Variants of a minibinder against a bacterial PIN domain-containing protein

The target was a bacterial PIN domain-containing protein.

Target sequence: MAIIIDTNCIANVFSKKSDNHENFEPVLNWILHGKGLMIYGGTKYKQELSKTSKYLPIIRLLKEVGKAVEGCKEDIDKYQKKIEDLRDNKDFDDPHLPAIAIVTRCKLVCSEDTRSIAYVQNGKYYPKGFSTPVYYTSIKNKNLLTDKYIDNSLKPLCKLNKSMSETVSKLLK

Starting binder sequence: NPPDELDVLFLLFALLMPYGGSPDAQLERAAEEPEFRAFAEQYLDDPRYYRVAREFLEVLREDYEEERQ

All structures and binding outcomes described here were predicted by computation, and none was measured in an experiment.

The first variant put aspartate in place of the binder's Phe13, in helix 1, and was predicted to weaken binding. The phenylalanine ring had rested against the target's Pro57 and Arg60. Aspartate could in principle pair with that arginine, but the variant could not be placed reliably on the target, so the cause was uncertain. The starting design remained the parent sequence.

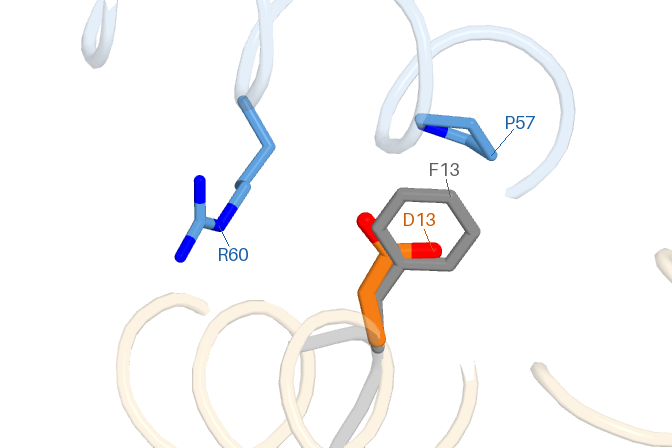
Aspartate (orange) in place of binder Phe13 (gray), overlaid on the parent pose, with target Pro57 and Arg60 (blue). Here and below, any dashes link polar atoms that lie close in one sampled model; the text follows the consensus of the predictions, so the two can differ.

Serine in place of Asp4, in a binder loop, reduced predicted binding. Asp4 had formed salt bridges with the target's Lys46 and Lys73. The variant had no dependable bound structure, but a neutral serine cannot balance lysine's positive charge, which plausibly accounted for the loss.

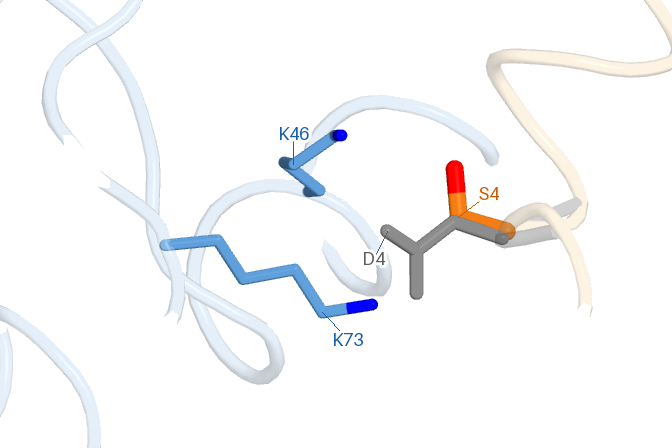
Serine in place of binder Asp4, overlaid on the parent pose, with target Lys46 and Lys73.

With tryptophan in place of Phe10, in helix 1, the binder was less likely to bind, by the model. Phe10 had lain against the target's Leu56, Arg60 and Lys63. Arginine and lysine carry their charges on long carbon stems, which can accommodate a nonpolar ring. The larger tryptophan may have fitted poorly there, though its contacts could not be established.

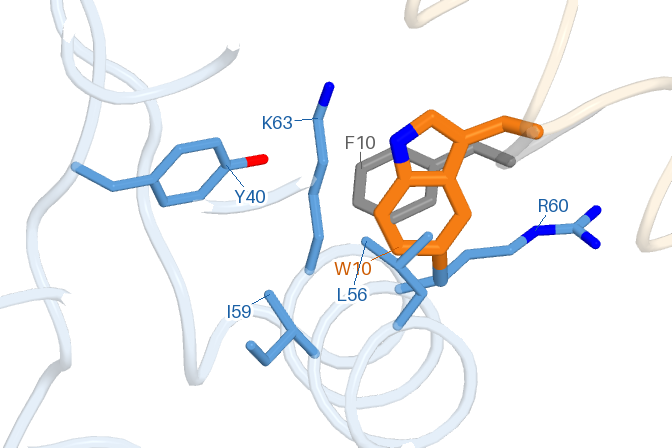
Tryptophan in place of binder Phe10, with target Tyr40, Leu56, Ile59, Arg60 and Lys63.

Tyrosine in place of the binder's Phe10 was also expected to hurt. It added only a hydroxyl to the ring, yet left no trustworthy pose. Together with the tryptophan result, this suggested a site with little tolerance for extra size or a polar group.

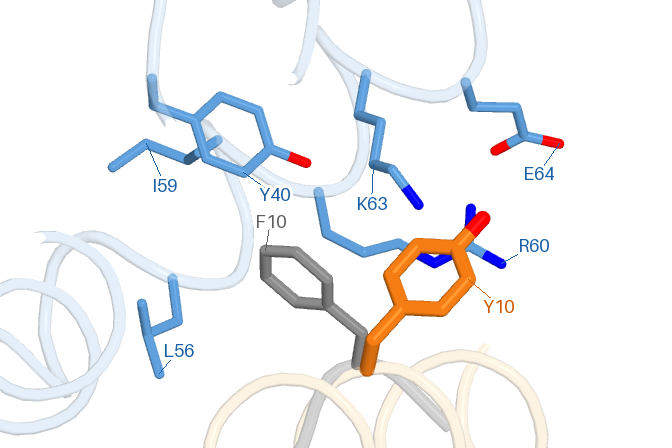
Tyrosine in place of binder Phe10, overlaid on the parent pose, with target residues including Leu56, Arg60 and Lys63.

Tryptophan in place of Ala14, a turn further along the binder's helix 1, was predicted to weaken binding. The alanine had only grazed the target's Arg60. The new arrangement was uncertain, but a bulky ring may have crowded the arginine.

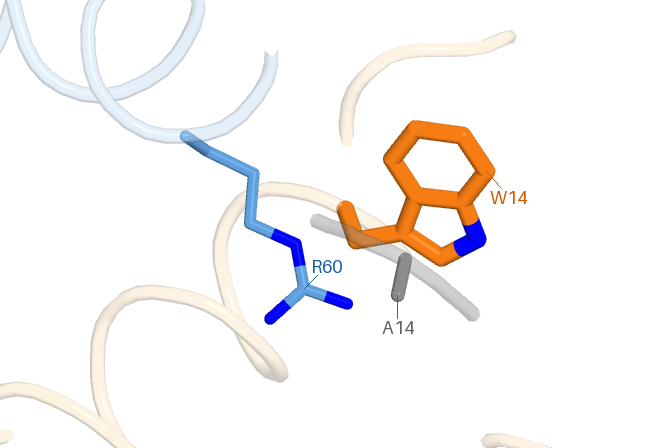
Tryptophan in place of binder Ala14, with target Arg60.

Glutamine in place of Leu6, also in helix 1, lowered predicted binding. This binder leucine had nestled among the target's Lys46, Leu49, Ser50 and Leu56. No reliable contacts emerged for glutamine, whose polar amide was probably a poor substitute, since burying an amide costs it hydrogen bonds to water.

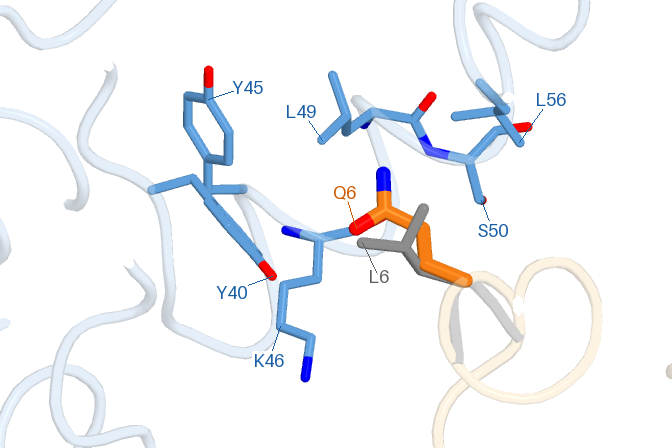
Glutamine in place of binder Leu6, overlaid on the parent pose, with target residues including Lys46, Leu49, Ser50 and Leu56.

Phenylalanine in place of the binder's Leu6 was expected to hurt as well, and the docking was again unclear. Because phenylalanine is itself hydrophobic, the site seemed to depend on leucine's size and branched shape as well as its oiliness.

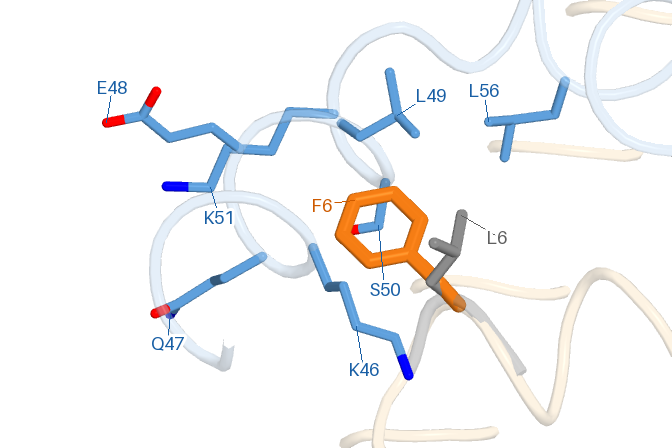
Phenylalanine in place of binder Leu6, overlaid on the parent pose, with target residues including Leu49, Ser50 and Leu56.

The next variant edited the binder's helix 4, with tryptophan in place of each of Asp63, Tyr64 and Glu67, and glutamine in place of Glu66. Predicted binding was reduced. Asp63 had touched the target's Lys54, Glu66 had paired with its Lys17, and Glu67 had brushed its Lys170 and Lys173, while Tyr64 had made no lasting contact. Removing acids near lysines may have been costly, but the variant had no clear pose and no edit could be singled out.

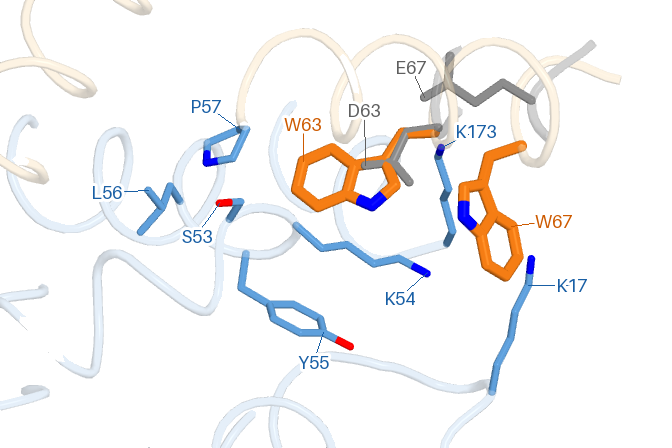
Tryptophans in place of binder Glu67 and Asp63, overlaid on the parent pose, with target residues including Lys17, Lys54 and Lys173.

Glycine in place of the binder's Ala14 was predicted to strengthen binding greatly. Like alanine, glycine only skimmed the target's Arg60, but contacts appeared elsewhere: binder Phe10 reached target Ile59, and binder Leu60 met target Pro57. Glycine usually destabilizes a helix, yet here losing a methyl group may have let the binder settle more closely. This variant became the parent sequence.

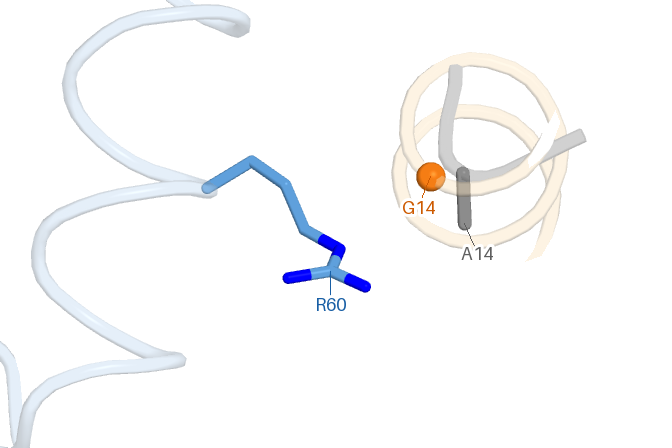
Glycine in place of binder Ala14, with target Arg60.

On this background, aspartate in place of the binder's Phe13 sharply reduced predicted binding. The ring that had covered the target's Pro57 and Arg60 was gone, and no convincing complex formed in the model. Gly14 was evidently not enough to make this edit tolerable.

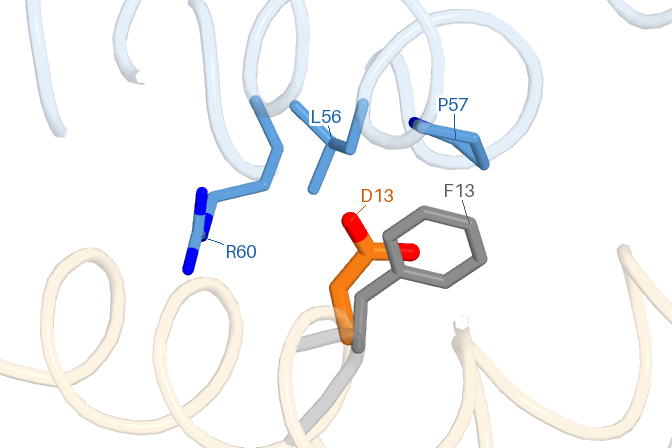
Aspartate in place of binder Phe13, overlaid on the parent pose, with target Leu56, Pro57 and Arg60.

A variant with tyrosine in place of the binder's Asp4 and Glu67, methionine in place of Phe56 and lysine in place of Asp63 was far less likely to bind, by the model. Asp4 had made salt bridges to target Lys46 and Lys73, and Glu67 to target Lys17. Phe56, in helix 4, had leaned on target Ser53, Leu56 and Pro57, and Asp63 on target Lys54. Lost charge pairs, lost ring packing and repulsion between lysines were all possible causes, but the new contacts were unresolved.

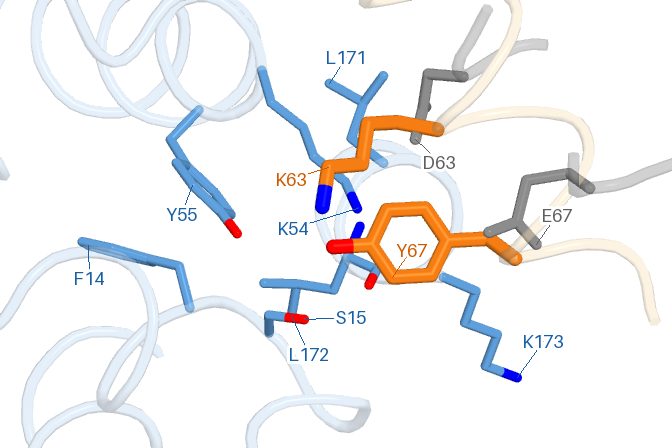
Tyrosine in place of binder Glu67 and lysine in place of Asp63, overlaid on the parent pose, with target residues including Lys54 and Lys173.

Another variant combined tryptophan in place of the binder's Leu6, glutamate in place of Asp7 and Phe56, and valine in place of Phe13. It was expected to hurt badly. Leu6, Phe13 and Phe56 had supplied much of the nonpolar contact around the target's Leu56 and Pro57, while Asp7 had paired with target Lys46 and sat near the like-charged target Glu70. Disrupted packing was a reasonable explanation, although there was no credible pose to check it against.

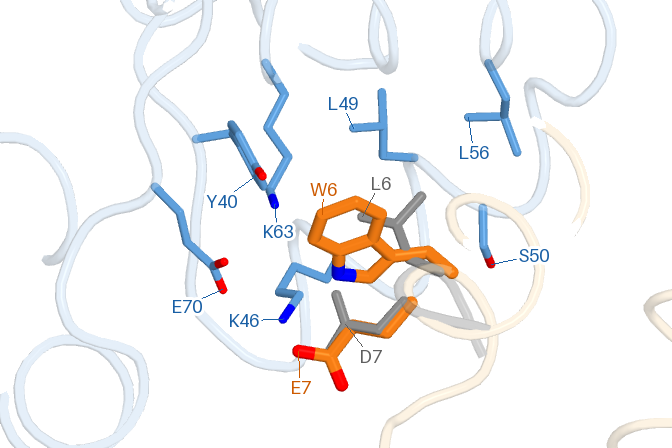
Tryptophan in place of binder Leu6 and glutamate in place of Asp7, overlaid on the parent pose, with target residues including Lys46, Leu56 and Glu70.

Glutamine in place of Leu11, in the binder's helix 1, improved predicted binding. Neither side chain kept a consistent contact with the target, so the contacts did not explain the gain. The edit was carried forward with Gly14 in the parent sequence.

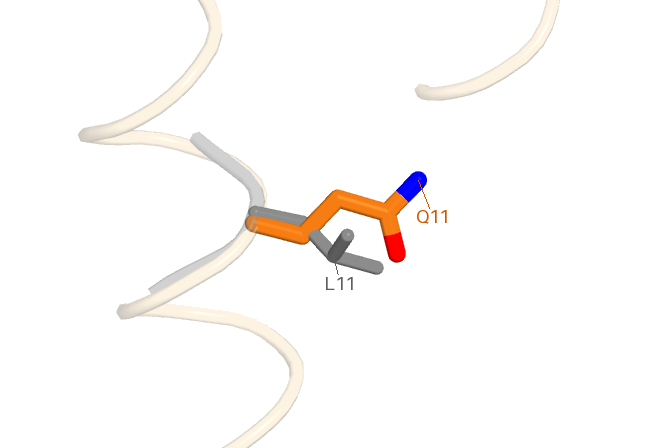
Glutamine in place of binder Leu11, with no target residue near enough to be drawn.

Glutamate in place of the binder's Pro2, leucine in place of Val8, asparagine in place of Phe13 and aspartate in place of Ser22 were together predicted to weaken binding severely. Only Phe13 had steadily engaged the target, at Pro57 and Arg60; Val8 in helix 1 and the loop residues Pro2 and Ser22 had not. The variant's placement was uncertain, and loss of the ring could not be separated from indirect effects of the other edits.

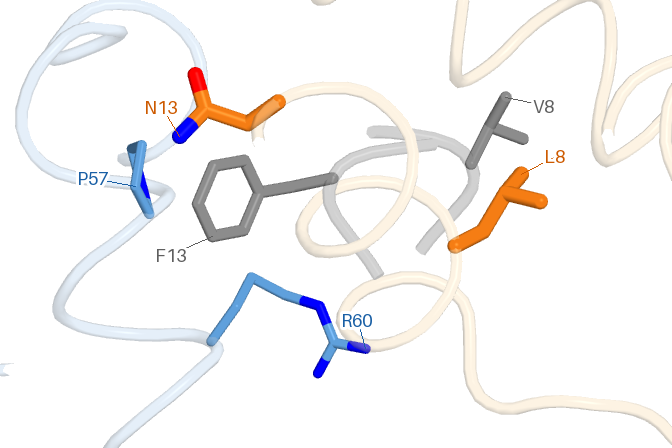
Asparagine in place of binder Phe13 and leucine in place of Val8, with target Pro57 and Arg60.

Aspartate in place of the binder's Phe13, alanine in place of Gly14 and Tyr50, and arginine in place of Asp45 were together predicted to strengthen binding, and all were kept. Asp13 retained contact with the target's Pro57 and Arg60 and added a salt bridge to Arg60, against which Ala14 now rested. Binder positions 45, in helix 3, and 50, in helix 4, had no stable target contact before or after. A backbone hydrogen bond from binder Phe10 to target Arg60 was lost, as was the salt bridge from binder Glu67 to target Lys17.

The new charge pair may have helped, but Asp13 alone had twice reduced predicted binding. This variant differed from the very first only by Gln11, Arg45 and Ala50, which suggested that residues outside the interface influenced whether aspartate was accommodated.

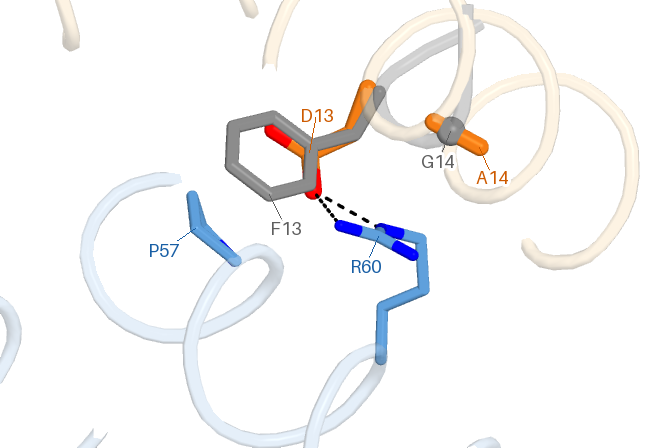
Aspartate in place of binder Phe13 and alanine in place of Gly14, with target Pro57 and Arg60.

That variant was the best overall, with a confidently modelled interface and far better predicted binding than the start. Its net changes were Gln11, Asp13, Arg45 and Ala50, since position 14 had returned to alanine.

Final binder sequence: NPPDELDVLFQLDALLMPYGGSPDAQLERAAEEPEFRAFAEQYLRDPRYARVAREFLEVLREDYEEERQ

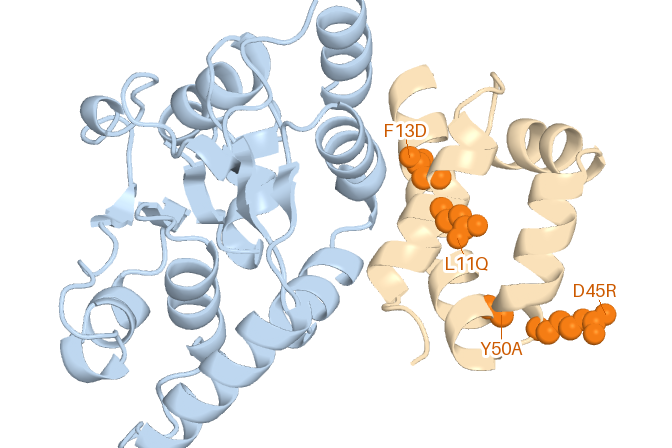
The whole final complex, with the target in pale blue, the binder in pale orange and side chains that differ from the start as orange spheres.

Against this target, the predictions favored a closely fitted nonpolar patch bordered by acids. The binder's Leu6, Leu9 and Phe10 in helix 1, with Phe56, Val59 and Leu60 in helix 4, covered the surface around the target's Leu56 and Pro57. Leucine at position 6 and phenylalanine at position 10 were preferred to the larger or more polar replacements tried. Around them, binder Asp4 paired with target Lys46 and Lys73, Asp7 with target Lys46, Asp13 with target Arg60, and Asp63 with target Lys54. Of these acids, only Asp4 had its value supported by an isolated edit.

The predictions also favored a small residue, glycine or alanine, at binder position 14, and phenylalanine at position 13 except in the combination that accommodated aspartate. They argued against added bulk at positions 6, 10 and 14, polar groups at positions 6 and 10, and removing acids that faced the target's lysines.